Interviewer: What is the target, and where does the binder sit?

Designer: It is a putative repair and recombination protein from Caudoviricetes, the tailed phages, possibly just one domain of it. A nanobody covers the start of its chain and several neighbouring helical stretches.

Interviewer: The target sequence is: MDLKTIQDWWKEDSKIDEVLLDESSLKIPRLHQKYLTLYNEFTIGQKRKAQQLKKLRHSKYLYYSGKADPQIYVANPFPHRLLKTDVQEWIGVDDEVAAVEMELEYYNTTVAALDNILKQIHQMSFNIKNAIEWRKFTSGG

The starting nanobody is: QVQLQESGGGLVQPGGSLRLSCAASGTTERLILMGWYRQAPGKERELVASILSSDGAFYAESVEGRFTISRDNVKNTLYLQMNSLKPEDTAMYYCRDFERQSWGQGTQVTVSS

Here is the predicted structure of the unmutated complex.
């Protein structure tokens, strides 16, 4: 599931039939459940990925500091001695770290979009209620 | 690098069924967020179905009720059961790993009228 798909689904799901306001109101709980399920799944995944990144950065800190298991240097030689500030710069450009950071960014942007959609669903319920009351007012009851 | 290989496509008559498979290799990690996309000639690639860590599934409206996504976590294999196929389902079908942004090479599904 990517951001474009979520946005396209919300584009269709956010349409309100102003003629059939009662039917539009009845779909709100199902829409809320749909996007809440996605939000909860992506929030869990976001936290897992953030923890994975934290562990990977620590592993890379050990590697670039010369403190990793000796077997790691046999497979991936690193013939440099770095100052502490240089270690952080090397971690920041490490290809494995960058890949996990992009995976985390996928979760970050998706969670933010879903959070916004859930807020709009809440506002949509309020807007439908107001439209029904306005119709009663203008029709004289 | 995860490698995804789709299979199970082919030619089928309207109303028929096919089961697509996507085998994952090149990783020992469980693939959590997976999905099926399709691309008809001259059209953009679109999501057909996706599966979440809870095995909850989401479907495009055009296929809901006809298609079922599932997976076998032991075999690291994703499935798409396609029933009541229509000519508009004709497309190249792709498997995707969302976390790694990886795609398979695709399997052709053709529903002849």
């Amino acid at each position: 599931m990517d951001l474009k798909t979520i946005q396209d689904w919300w584009k269709e799901d956010s349409k309100i039939d102003e003629v059939l306001l009662d039917e539009s109101s009845l779909k709100i709980p199902r829409l809320h459940q749909k996007y809440l399920t996605l939000y909860n799944e992506f929030t869990i995944g976001q936290k897992r990925k953030a923890q994975q990144l934290k562990k990977l950065r620590h592993s890379k800190y050990l590697y670039y500091s010369g403190k990793a298991d000796p077997q790691i240097y046999v497979a991936n030689p690193f013939p440099h001695r770095l100052l502490k500030t240089d270690v952080q710069e090397w971690i920041g450009v490490d290809d494995e770290v960058a890949a996990v950071e992009m995976e985390l960014e996928y979760y970050n942007t998706t969670v933010a979009a879903l959070d916004n959609i859930l807020k709009q669903i809440h506002q949509m319920s309020f807007n439908i209620k107001n439209a029904i009351e306005w119709r009663k007012f203008t029709s004289g009851g | 690098q995860v490698q995804l290989q789709e299979s199970g496509g082919g030619l089928v008559q309207p109303g028929g069924s096919l089961r697509l498979s996507c085998a994952a290799s090149g990783t020992t990690e469980r693939l959590i967020l997976m999905g099926w996309y399709r691309q008809a000639p001259g059209k953009e690639r679109e999501l057909v179905a996706s599966i979440l860590s809870s095995d909850g599934a989401f479907y495009a409206e055009s296929v809901e009720g006809r298609f079922t996504i599932s997976r076998d976590n032991v075999k690291n294999t994703l499935y798409l059961q396609m029933n009541s196929l229509k000519p508009e389902d004709t497309a190249m079908y792709y498997c995707r790993d969302f976390e790694r942004q990886s795609w398979g090479q695709g399997t052709q599904v053709t529903v002849s009228s």

How should I read the results?

Designer: Every structure and every verdict on binding comes from computation, with nothing measured. Numbering runs sequentially along each chain, without an antibody scheme. Each design makes one change to the baseline, the best design so far.

Interviewer: What does L33K do in CDR1?

Designer: It is expected to reduce affinity sharply. Leucine rests against the target's F42, Y106 and Y107, whereas the lysine variant has no reliable placement. Burying a charge among those aromatic rings is probably costly.

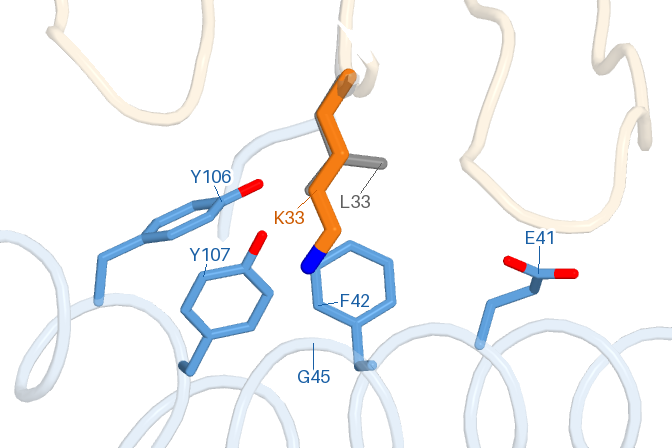
L33K overlaid on the earlier pose near target F42, Y106 and Y107, with the old side chain gray, the new one orange and target residues blue. Throughout, dashed lines are the polar contacts of just the one model drawn; the description keeps to bonds found in a majority of the models.

Interviewer: And S54P, in CDR2?

Designer: Predicted binding is greatly reduced. Serine hydrogen-bonds to the target's E41, and with proline the model cannot settle on a complex. Proline has neither a hydroxyl nor a backbone NH to offer that carboxylate, which may be why.

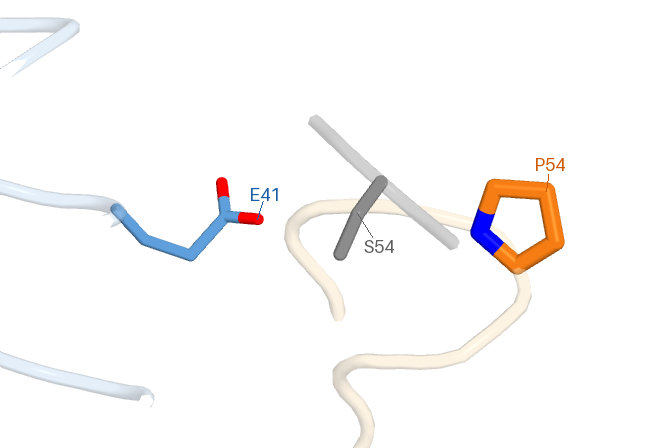
S54P overlaid on the earlier pose beside target E41.

Interviewer: How about F58W, also in CDR2?

Designer: That ranks far worse. Phenylalanine nestles against the target's M1, W9, T37 and L38, while tryptophan leaves the binding arrangement uncertain. I infer that the larger ring system does not fit this hydrophobic patch.

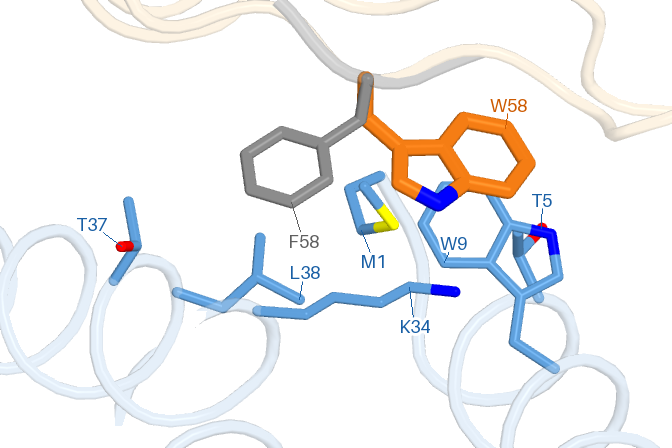
F58W overlaid on the earlier pose near target M1, W9, T37 and L38.

Interviewer: What happens with S53V in the same loop?

Designer: It is expected to enhance affinity greatly, and becomes the baseline. Serine offers a hydrogen bond to the target's E41. Valine still bonds to E41, through the backbone, and adds packing against I44, G45 and R48. Glycine leaves an opening on a helix surface, which a compact nonpolar group plausibly covers. Elsewhere, the binder's Y37 gains a hydrogen bond to the backbone of target D2, although the binder's E44 now lies near the similarly charged target D8.

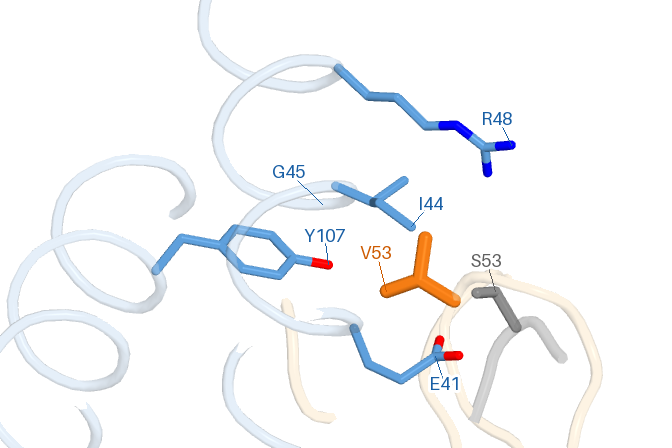
S53V with target E41, I44, G45 and R48.

Interviewer: With valine in place, what about L52F next door?

Designer: This is expected to hurt badly. Leucine leans on the target's E41, but phenylalanine yields no trustworthy complex. A rigid ring may be too bulky so close to the helix.

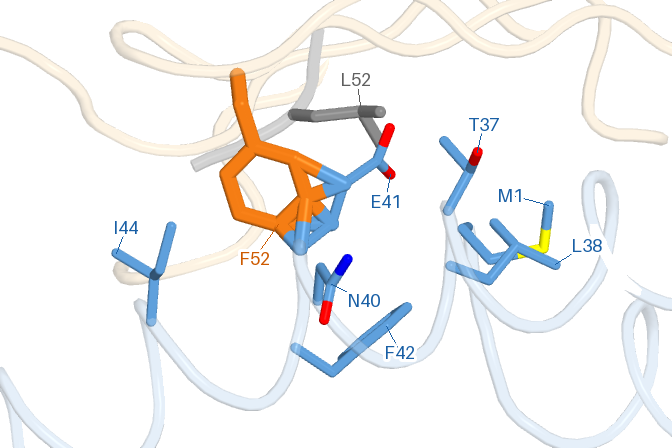
L52F with target L38, E41, F42 and nearby residues.

Interviewer: How does Q101K fare in CDR3?

Designer: It ranks far worse, and its position on the target becomes uncertain. Glutamine makes no consistent contact with the target here, so the contacts do not explain the loss.

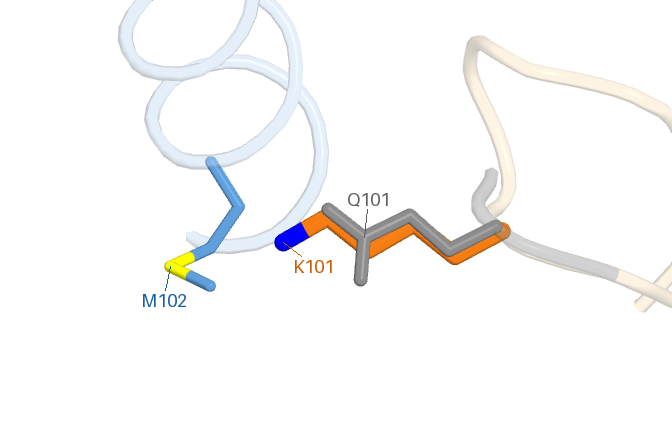
Q101K overlaid on the earlier pose near target M102.

Interviewer: And F98T in that loop?

Designer: Predicted binding is improved, so threonine joins V53 in the baseline. Phenylalanine lies against the target's M1 and Y106. Threonine still touches Y106, adds packing on D2 and hydrogen-bonds to the M1 backbone. The binder's Y37 and S50 also gain hydrogen bonds to that backbone, and Y37 packs against D2, while the binder's L33 loses touch with Y106. A smaller, polar side chain seems to let the start of the target chain settle among hydrogen-bonding partners.

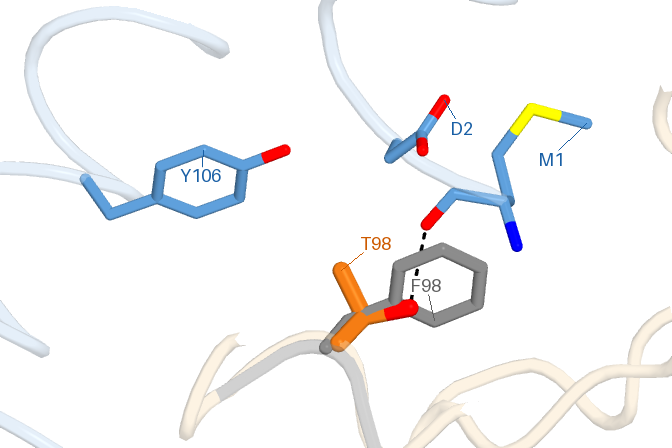
F98T with target M1, D2 and Y106.

Interviewer: Back in CDR2, what does L52R give?

Designer: A large drop in predicted binding. Arginine could in principle pair with the target's E41, which leucine only rests against, yet no dependable complex emerges. As with phenylalanine, the side chain may be too large for the space.

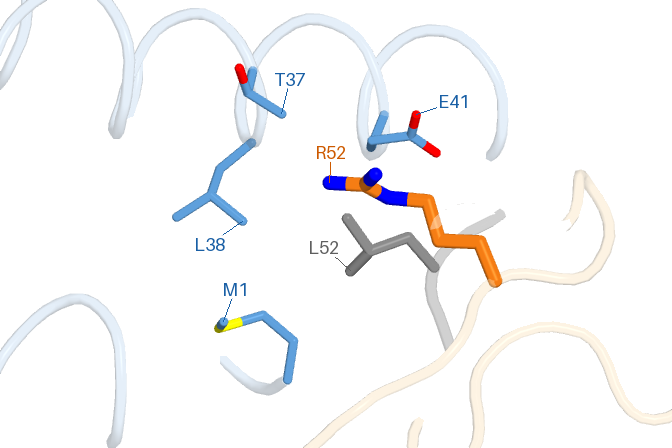
L52R overlaid on the earlier pose near target M1, T37, L38 and E41.

Interviewer: What about L52F now that T98 is present?

Designer: Again it ranks far worse. Leucine's contact with the target's E41 gives way to an unresolved binding arrangement, so the change at 98 does not appear to make room for a ring here.

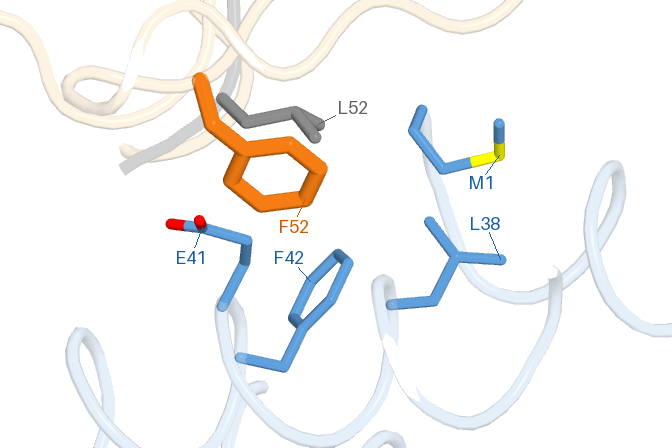
L52F with target M1, L38, E41 and F42.

Interviewer: How does S50Y turn out, at the start of CDR2?

Designer: It is expected to reduce affinity severely. Serine sits against the target's M1 and hydrogen-bonds to its backbone, whereas the tyrosine variant cannot be placed with confidence. Tyrosine also has a hydroxyl, but holds it much farther out, on a ring that probably crowds M1.

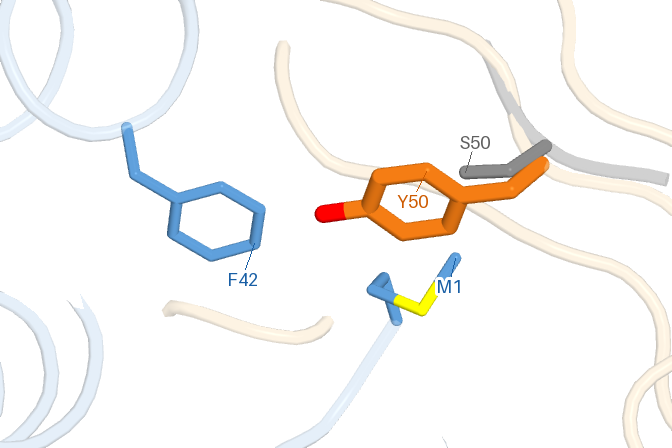
S50Y with target M1 and F42.

Interviewer: And L33Y in CDR1?

Designer: Predicted binding falls steeply. In this baseline leucine touches the target's F42 and Y107, and tyrosine gives no convincing complex. Aromatic neighbours can suit another ring, but this space may be shaped for something smaller.

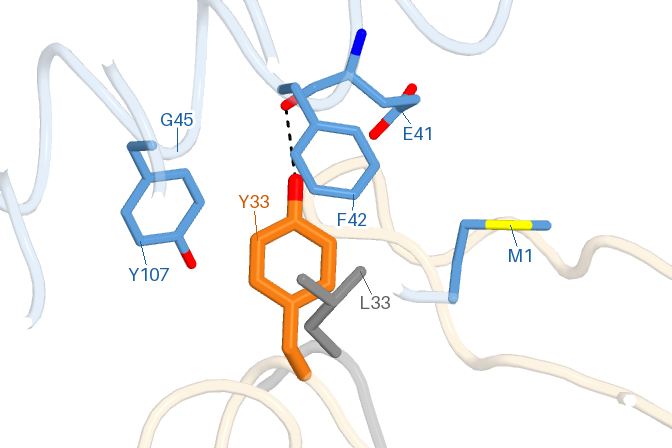
L33Y with target F42, G45, Y107 and nearby residues.

Interviewer: What does V53P do in CDR2?

Designer: It is expected to help, and is carried forward with T98. Like valine, proline packs against the target's E41, I44 and G45. The backbone hydrogen bond to E41 goes, since proline has no NH, and a backbone hydrogen bond to R48 replaces the packing on that residue. The ring may also hold the loop in a suitable shape while preserving the nonpolar contact.

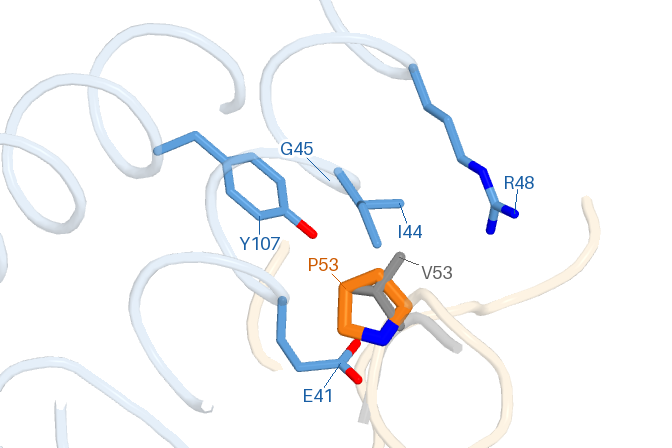
V53P with target E41, I44, G45 and R48.

Interviewer: How does L33I compare with that baseline?

Designer: It ranks far worse. Isoleucine touches the target's F42 and Y107 just as leucine does, and the binder's F58 even gains contact with target T37, so the contacts do not account for this. Considering lysine and tyrosine too, I suspect leucine's exact shape matters, and hydrophobicity alone is insufficient.

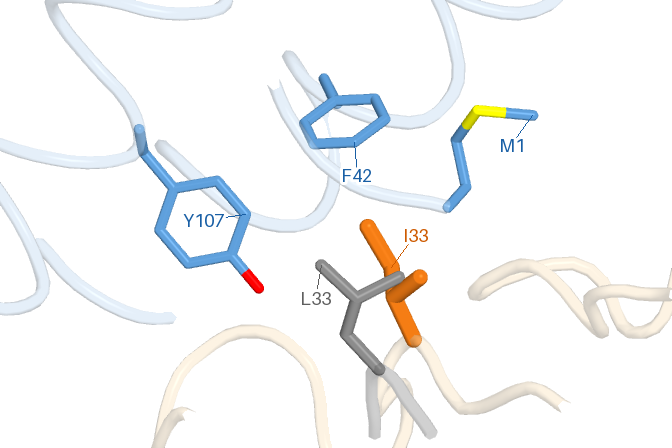
L33I with target M1, F42 and Y107.

Interviewer: What about Q101K on this baseline?

Designer: It is expected to hurt, though less drastically than before. Glutamine just grazes the target's Y106, and lysine finds no lasting partner. The binder's F58 gains contact with target K34, but its E29 loses a hydrogen bond to target Q52, and its Y37 loses both a hydrogen bond and packing with target D2. The effect therefore looks indirect.

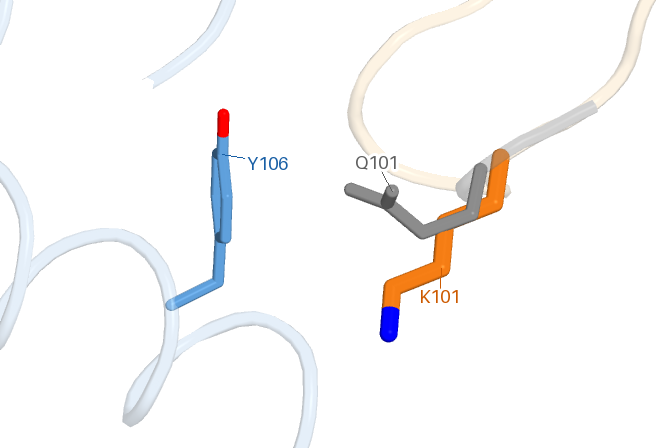
Q101K with target Y106.

Interviewer: And S54M in CDR2?

Designer: Predicted binding is much reduced. Serine holds the target's E41 through both its side chain and its backbone, while methionine leaves the docking in doubt. Methionine keeps the backbone NH that proline lacks, so their shared lack of a small hydroxyl side chain is the likelier explanation.

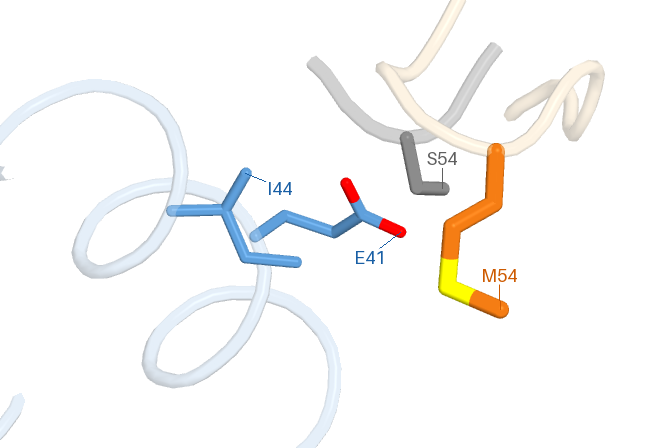
S54M overlaid on the earlier pose near target E41 and I44.

Interviewer: What comes of I32F in CDR1?

Designer: Predicted binding is essentially unchanged, and the baseline keeps isoleucine. That residue only brushes the target's G45, R48 and Y107. Phenylalanine packs against R48, but the binder's E29 loses its hydrogen bond to target Q52, and the two effects may cancel.

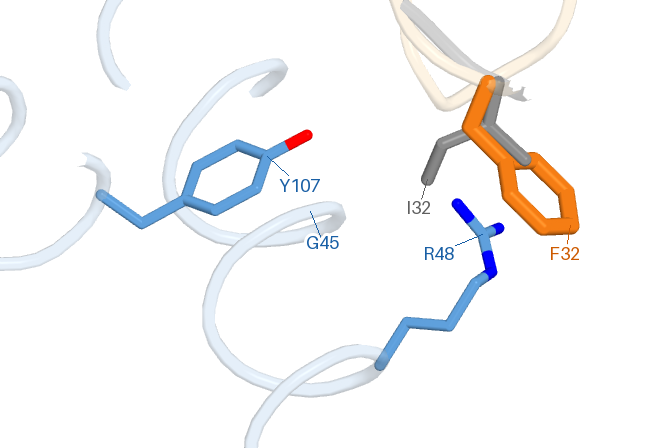
I32F with target G45, R48 and Y107.

Interviewer: Which design is best overall?

Designer: The one carrying S53P, reached by way of valine, and F98T. It ranks far better than the start, and its interface is predicted with confidence.

Its sequence is: QVQLQESGGGLVQPGGSLRLSCAASGTTERLILMGWYRQAPGKERELVASILPSDGAFYAESVEGRFTISRDNVKNTLYLQMNSLKPEDTAMYYCRDTERQSWGQGTQVTVSS

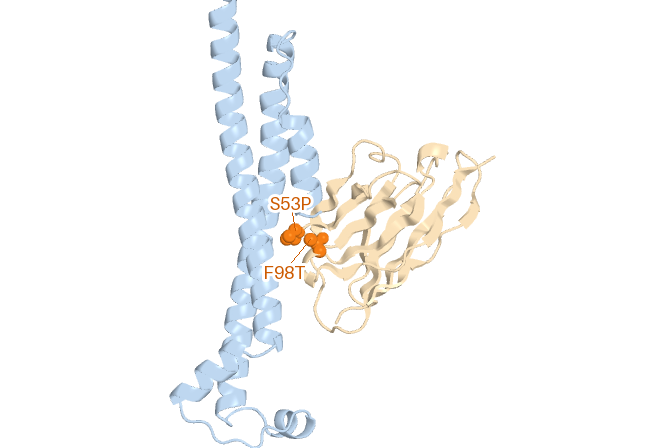
The final complex, with the target pale blue, the binder pale orange and the side chains that differ from the start as orange spheres.

Interviewer: So what does this target want from a binder?

Designer: The predictions favor closely fitted hydrophobic side chains: leucine at 33 against the target's F42 and Y107, leucine at 52 against E41, and phenylalanine at 58 against M1, W9 and L38. At 53 they favor a compact nonpolar residue, preferably proline, over the target's I44 and G45. Small hydroxyl side chains suit the hydrogen-bonding spots, with S54 facing the target's E41, and S50 and T98 facing its M1 backbone.

The modelled interface also includes salt bridges from the binder's E44, R96 and E99 to the target's K4, D2 and K49 respectively, plus contacts from the binder's framework Y37 and L47, though no design tests those positions. Position 32 tolerates a ring without predicted benefit. The predictions argue against extra bulk at 50, 52 and 58, against losing the serine at 54, against lysine at 101, and against even a conservative swap at 33.